Researcher: The target is molybdenum cofactor biosynthesis protein B from Pseudomonadota: MSKIDTNLPFLPVRIAVLTVSDSRTLETDTSGAALVARLEGAGHVLADRSIISDDADKIAAQLRKWIADPQVDVVITNGGTGVTGRDVTPEAFESVLEKRIEGFGELFRMLSYRKIGTSTIQSRALAGVAGGTYLFALPGSTGAVKDGWDDILVFQLDSRHRPCNFVELMPRLREGLKGNGHHD

The starting design is a 69-residue minibinder: SSAEIFSALIKQYAEAFEKGDEEGMKKALDAFKAEAKKNGMSPLKIDILQSYLERGNFDLLELRMKNYQ

Predicted complex (target, then binder):
């Protein structure tokens, strides 16, 4: 079965990248850099890039800013998805998401299991939709960022991927929402 | 052309991959990385392409390499 149909147009999306870390700077954020290189290498556009501490309110505020931004189609975060007291990215996501994409976290852990075994159960990777924007939370290690992009997102964010991809669904993310037709 | 060389190396890797031939996969990967370096690719770009090759994403990799002359 063909995964990429080269007869279809590639449609770039605008991706915001957030690294959740108490200690990283742009110079030391290898996971964020690996993600930026991947999305740009695939032909997408980096819409914004930030590093924010492990603070659920600050993370949620940044996510809401990008959800409201008409120039941002996709948000991808890395970091803060473990189970310790400092790991709050899933809680920040839950505060802003309108729909969960349950299969993302399930697939991420299934593929990650092949590499790290049962350690994958500690990874609370997740995804969802809010305001016509896709959001994906990845663990913070560079290996986890590579797994999330190279195994999943490189295909699902490619408009040519068959049988389906998230890009083709973007115009329909707001269908049926009450009040959606009353907003600018 | 460089695109033809890359395509041949991807096919070599893919054939070894299908057979479970780990020595063949290593030879093809090493040759692929050497050709990428020869074509001026950064270490970060080479890491990305190696990651696709090792994951068996051969069709995606072929598409990416068509832009290299």
């Amino acid at each position: 079965m063909s995964k990429i149909d080269t007869n279809l147009p590639f449609l770039p999306v605008r991706i915001a990248v957030l690294t959740v870390s108490d200690s990283r700077t742009l110079e030391t954020d290898t996971s964020g850099a690996a993600l930026v290189a991947r999305l740009e290498g695939a032909g997408h556009v980096l819409a914004d890039r930030s590093i924010i501490s492990d603070d659920a309110d600050k993370i949620a505020a940044q996510l809401r800013k990008w959800i409201a931004d008409p120039q941002v189609d996709v948000v991808i975060t890395n970091g803060g998805t473990g189970v310790t007291g400092r790991d709050v990215t899933p809680e920040a996501f839950e505060s802003v998401l309108e729909k969960r994409i349950e299969g993302f976290g399930e697939l991420f852990r299934m593929l990650s299991y092949r590499k790290i075994g049962t350690s994958t159960i500690q990874s609370r990777a997740l995804a969802g939709v809010a305001g016509g924007t896709y959001l994906f939370a990845l663990p913070g290690s560079t290996g986890a960022v590579k797994d999330g992009w190279d195994d999943i997102l490189v295909f699902q964010l490619d408009s040519r991927h068959r049988p389906c991809n998230f890009v083709e669904l973007m115009p329909r993310l707001r269908e049926g929402l009450k009040g959606n037709g009353h907003h600018d | 052309s460089s695109a033809e060389i890359f395509s041949a190396l991807i096919k070599q890797y893919a054939e070894a991959f299908e057979k479970g031939d780990e020595e063949g996969m290593k030879k093809a990967l090493d040759a692929f990385k050497a050709e990428a370096k020869k074509n001026g690719m950064s270490p970060l770009k080479i890491d990305i392409l190696q990651s696709y090759l090792e994951r068996g994403n051969f069709d995606l990799l072929e598409l990416r390499m068509k832009n290299y002359q």

What is the site like?

Modeller: Target helices supply small residues such as A37 and A42, basic R38 and K146, acidic D147, D150 and D151, and hydrophobic W149, V154 and F155. Loops add I4, T6 and R160. The starting binder has no reliable placement. All structures and binding effects here are computed, with nothing measured.

Researcher: What does Y52K do, in the binder's third helix?

Modeller: It is computed to be unfavorable. A flexible cation replaces an aromatic ring, but neither version docks convincingly, so contacts cannot explain the difference. The starting design remains the baseline.

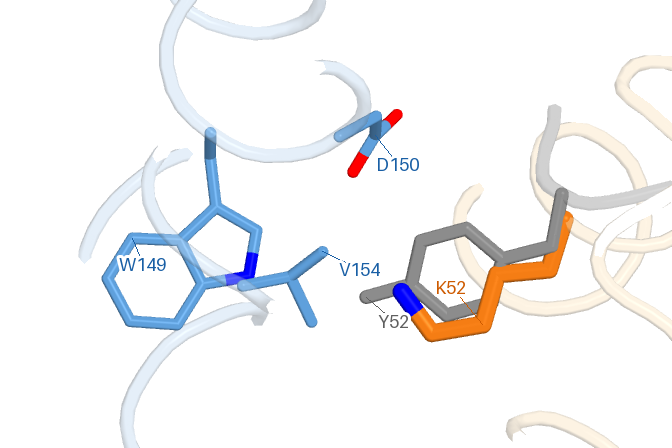
Y52K near target W149, D150 and V154, with the old side chain gray, the new one orange and target residues blue. Dashes in these pictures mark polar contacts in a single prediction; only those that persist from model to model count as bonds in the text.

Researcher: And R64Y, in the fourth helix?

Modeller: Predicted affinity increases, and this becomes the baseline. The binder now takes a defined pose, with Y64 resting against target A42. A ring plausibly covers that small nonpolar residue better than a charged arginine can.

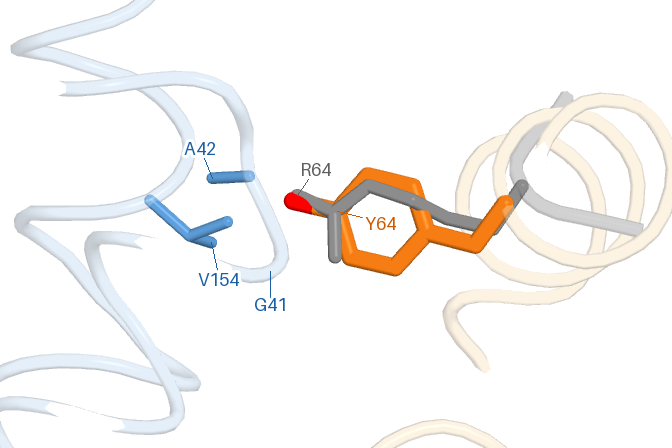
R64Y with target G41, A42 and V154.

Researcher: How does S51A+L63Q fare?

Modeller: The pair is predicted to destabilize the complex severely, and the pose becomes uncertain. Alanine lacks the hydroxyl that S51 uses to hydrogen-bond to target D150. Glutamine puts a polar group where L63 grazes target I4, T6 and R160. This design cannot separate the two effects.

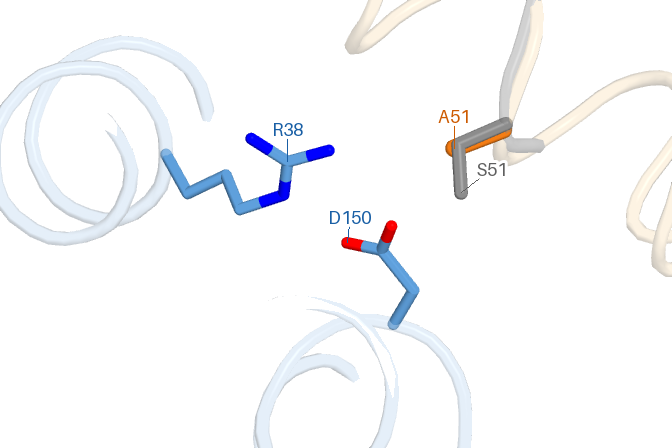
S51A laid onto the baseline pose, with target R38 and D150.

Researcher: What about R55Q+Y64Q?

Modeller: Predicted affinity decreases sharply, with no dependable placement left. In the baseline, R55 on the third helix forms salt bridges with target D147, D150 and D151, despite the like charge of target K115 nearby. Glutamine removes the charge at 55 and the ring over target A42 at 64. Either loss could matter.

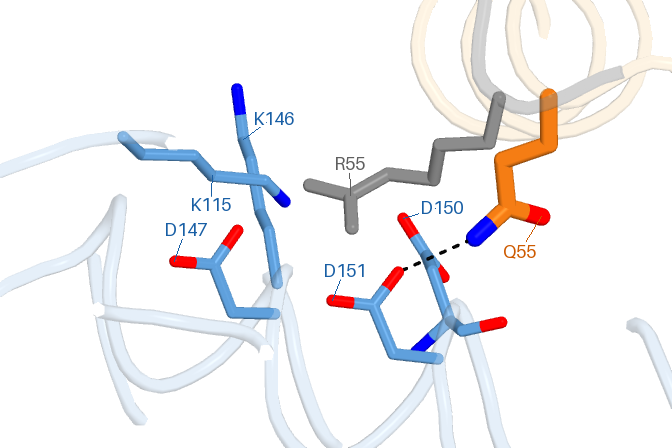
R55Q with target K115, D147, D150 and D151.

Researcher: What happens with S51K+Y52Q?

Modeller: It is expected to reduce affinity greatly, and the binder no longer settles. Baseline S51 hydrogen-bonds to target D150, while Y52 lies against that aspartate and hydrogen-bonds to target W149. Lysine might seem a good partner for an acid, but its length or the missing ring may outweigh any attraction.

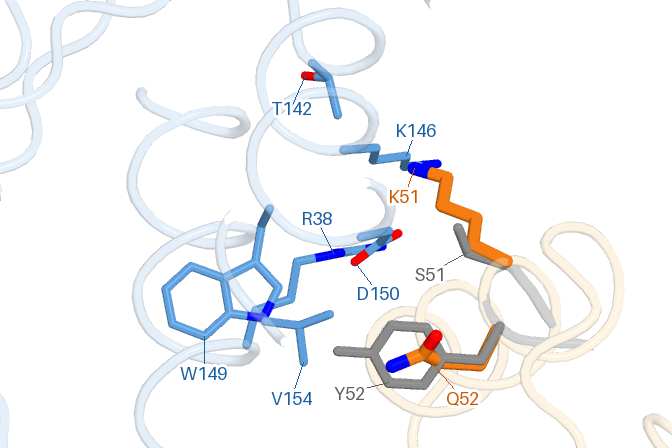
S51K+Y52Q laid onto the baseline pose, with target K146, W149 and D150.

Researcher: And N67R, near the binder's C-terminus?

Modeller: Predicted affinity is essentially unchanged, so the baseline keeps N67. The asparagine has no lasting partner, whereas arginine reaches the backbone of target G41 with a hydrogen bond. Such a peripheral bond may barely repay the cost of displacing water and restraining a long side chain.

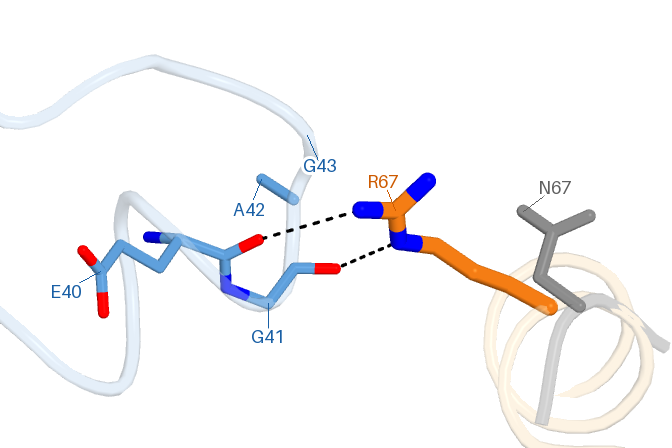
N67R with target E40, G41 and A42.

Researcher: What does S51A do alone?

Modeller: It is predicted to diminish binding drastically. Removing this one hydroxyl eliminates the hydrogen bond to target D150 and leaves the pose unresolved. That could account for the S51A+L63Q result, so the effect of L63Q remains unknown.

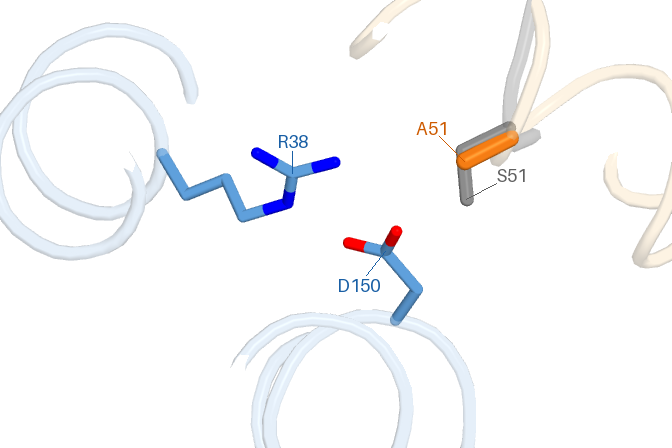
S51A laid onto the baseline pose, beside target R38 and D150.

Researcher: How about R55K+Y64M?

Modeller: This is computed to be highly unfavorable, and the docking becomes unreliable. Lysine keeps the charge but lacks arginine's broad guanidinium group, which spans target D147, D150 and D151. Methionine is hydrophobic but offers target A42 no flat ring. Shape probably matters, though I cannot say at which position.

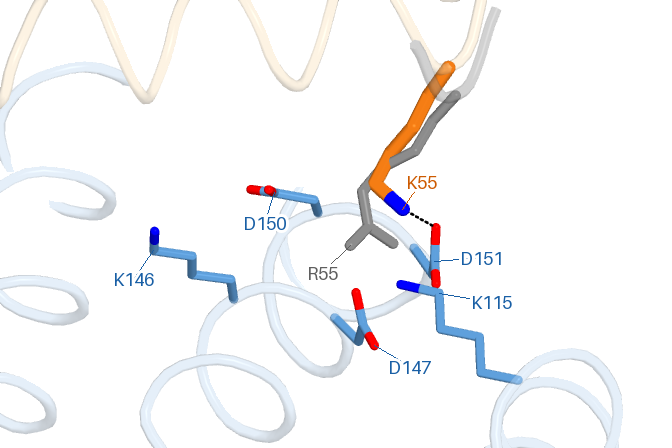
R55K with target K115, D147, D150 and D151.

Researcher: What about N57Y, in the loop between the third and fourth helices?

Modeller: It is predicted to boost binding and joins R64Y in the baseline. Both residues hydrogen-bond to the backbone of target D150 and lie against target F155, while binder L60 loses its contact with target V154. No new partner explains the gain, but tyrosine may present a better surface to the phenylalanine.

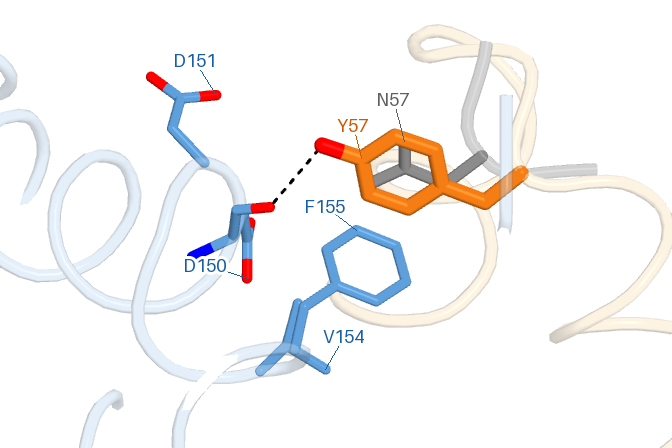
N57Y with target D150, V154 and F155.

Researcher: And S51D?

Modeller: Predicted affinity decreases steeply, and no clear pose survives. Serine's hydrogen bond to target D150 gives way to a carboxylate that would face another carboxylate. Repulsion may contribute, but alanine also fares badly, so the common cause is probably the missing hydroxyl.

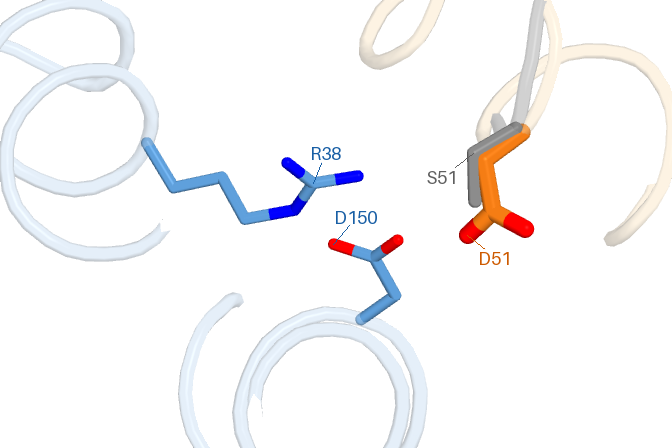
S51D laid onto the baseline pose, with target R38 and D150.

Researcher: How does S51R+Y52E turn out?

Modeller: It is expected to reduce affinity substantially, again leaving the placement uncertain. Arginine is far bulkier than the serine that bonds to target D150. Glutamate brings negative charge beside that same aspartate and removes the tyrosine touching target W149, D150 and V154. Both changes are plausible causes.

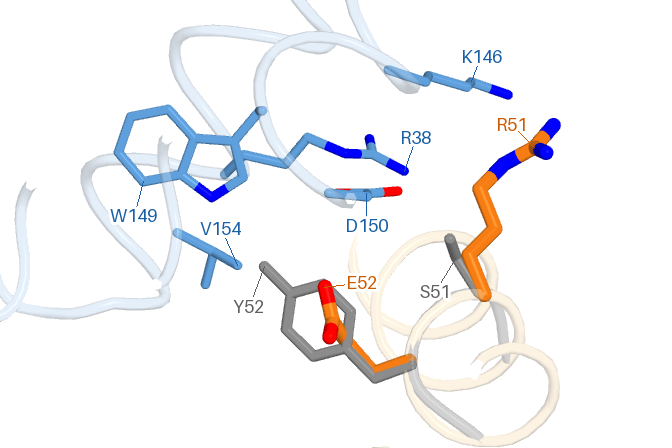
S51R+Y52E laid onto the baseline pose, with target W149, D150 and V154.

Researcher: What does I48A+N67R do?

Modeller: Predicted affinity increases markedly, and both substitutions enter the baseline. On the third helix, I48 touches target A37 and R38, whereas alanine touches only R38. R67 merely brushes target G41. Elsewhere, binder L44 gains contact with target A33, and binder L60 with target I4.

Researcher: Why would a smaller side chain help?

Modeller: It may let the helices seat more closely. The neutral result for N67R on an earlier baseline points toward I48A, but no design has I48A without N67R, so the gain belongs to the pair.

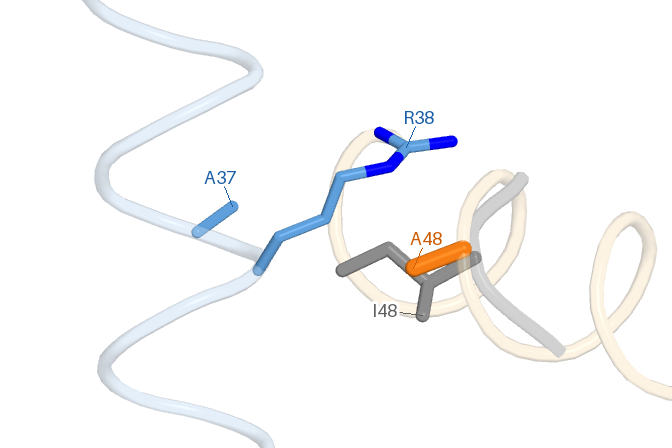
I48A with target A37 and R38.

Researcher: What about Y52H+R67P?

Modeller: The combination is predicted to destabilize the complex considerably. Histidine still lies against target D150 but loses tyrosine's hydrogen bond to target W149 and its contact with V154, perhaps through shorter reach. Proline gives up the light touch on target G41 and may disturb the helix end. Binder L60 also slips off target F155.

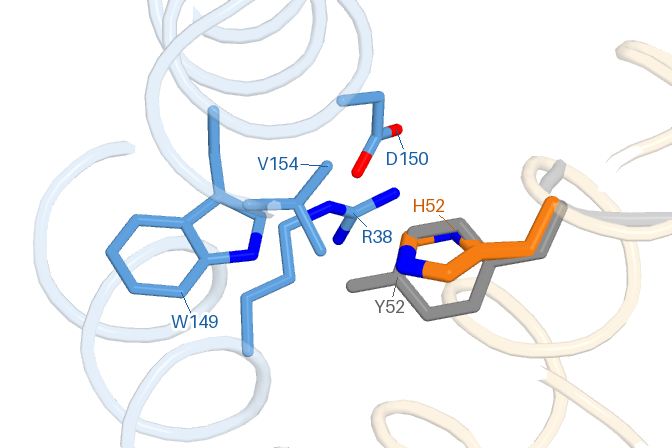
Y52H with target W149, D150 and V154.

Researcher: And L60Q, in the fourth helix?

Modeller: It is computed to be strongly unfavorable, with no trustworthy pose. L60 nestles against target I4 and F155, both hydrophobic. Glutamine is similar in size, but its polar amide probably suits that patch poorly.

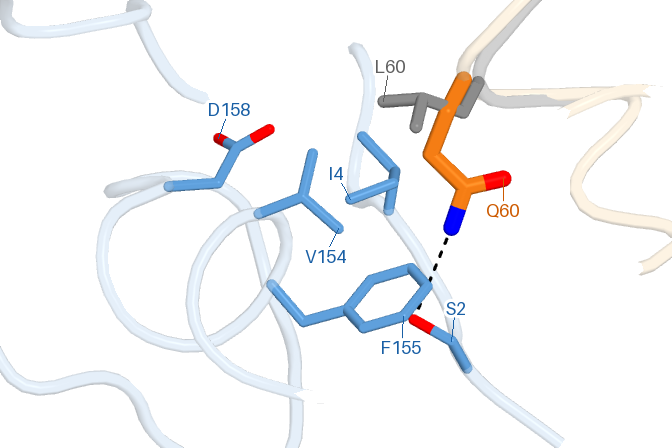
L60Q with target I4, V154 and F155.

Researcher: How does L63F+R67H compare?

Modeller: Predicted affinity decreases by a wide margin. L63 contacts target I4 and T6, but phenylalanine leaves both and leans on target R160. Histidine at 67 loses the slight contact with target G41. The lost leucine packing looks more consequential, though the effects are not separated.

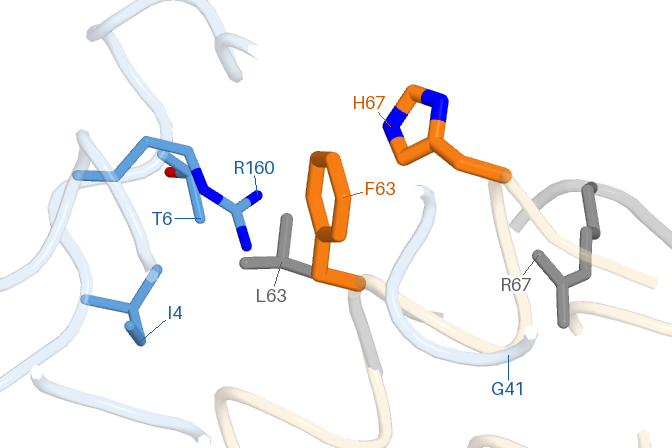
L63F+R67H with target I4, T6, G41 and R160.

Researcher: What happens with L60F?

Modeller: It is predicted to diminish binding heavily, and the binder loses its defined position. Phenylalanine is hydrophobic, but its rigid ring may not fit where leucine meets target I4 and F155. Together with L60Q, this suggests that the spot needs both nonpolar character and the right shape.

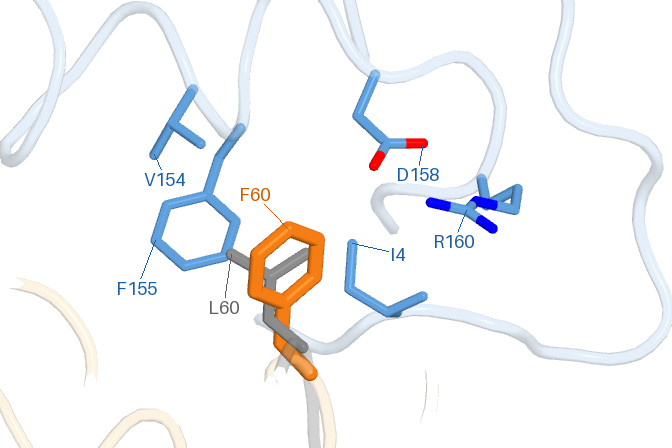
L60F laid onto the baseline pose, with target I4, V154 and F155.

Researcher: And L44T+D47F, both in the third helix?

Modeller: They are expected to reduce affinity sharply, leaving the docking in doubt. L44 covers target A33 and A37, and threonine is shorter, more polar and less suited to a helix. D47 forms salt bridges with target R38 and K146, which phenylalanine cannot do. Their individual contributions are unknown.

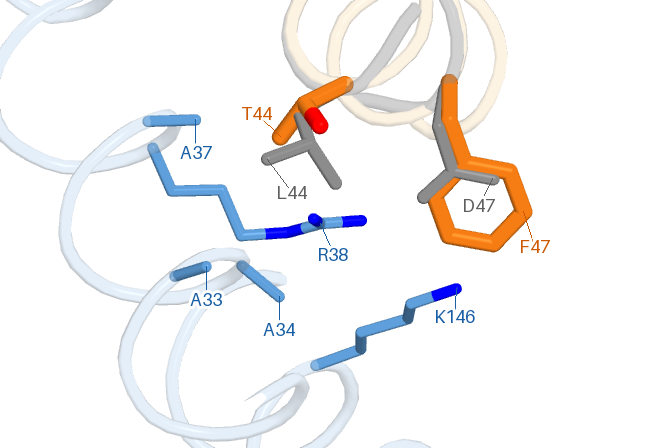
L44T+D47F laid onto the baseline pose, with target A33, A37, R38 and K146.

Researcher: What does Q50E do?

Modeller: It is computed to be about neutral, and the baseline keeps Q50. Although this position is on the third helix, neither residue makes a persistent contact with the target, so the added charge probably has little to act on.

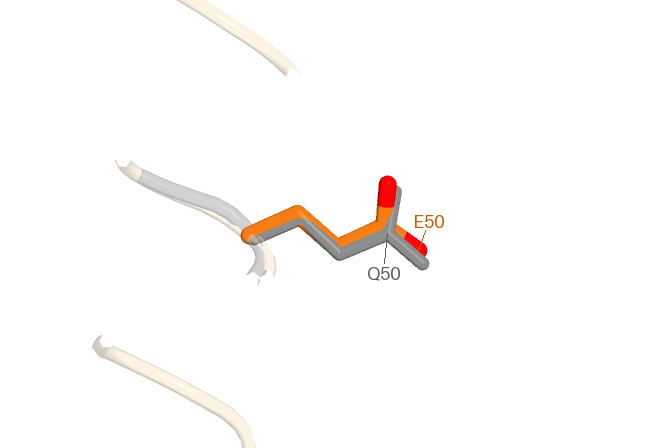
Q50E, with no target residue close enough to be drawn.

Researcher: Which design is best overall?

Modeller: The one carrying I48A+N57Y+R64Y+N67R. Its predicted affinity is far higher than that of the start, and its interface is modelled with confidence. Its sequence is: SSAEIFSALIKQYAEAFEKGDEEGMKKALDAFKAEAKKNGMSPLKIDALQSYLERGYFDLLELYMKRYQ

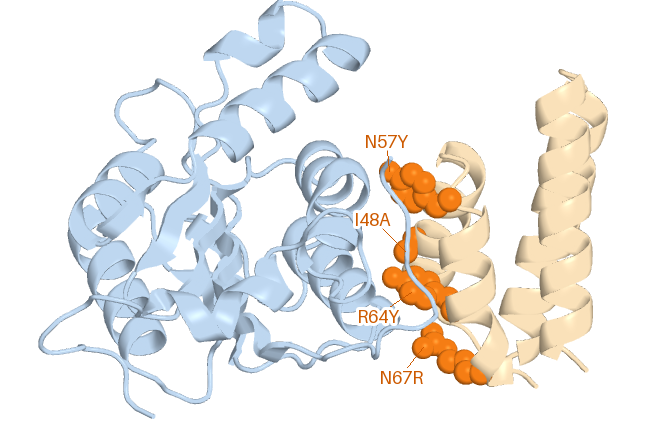
The whole final complex, with the target pale blue, the binder pale orange and side chains that differ from the start as orange spheres.

Researcher: So what does this target want from a binder?

Modeller: The predictions favor a polar center on the binder's third helix. S51 offers a small hydroxyl to target D150, Y52 reaches target W149 and V154, and R55 engages target D147, D150 and D151. Acidic D47 complements target R38 and K146.

Around that center, they favor well-fitted nonpolar surfaces: binder L44 on target A33 and A37, L60 on I4 and F155, and L63 on I4 and T6. Tyrosines suit binder position 57, beside target F155, and position 64, over target A42. A small residue at 48, facing target R38, is favored in combination with R67.

The support is most direct for binder positions 51, 52, 57, 60 and 64, where single substitutions change the prediction. For 44, 47, 48, 55 and 63, it rests on contacts and paired changes. The predictions argue against removing the hydroxyl at 51, replacing the tyrosine at 52, or putting a polar or aromatic residue at 60. They show little return from a charge at 50 or an extra peripheral hydrogen bond at 67.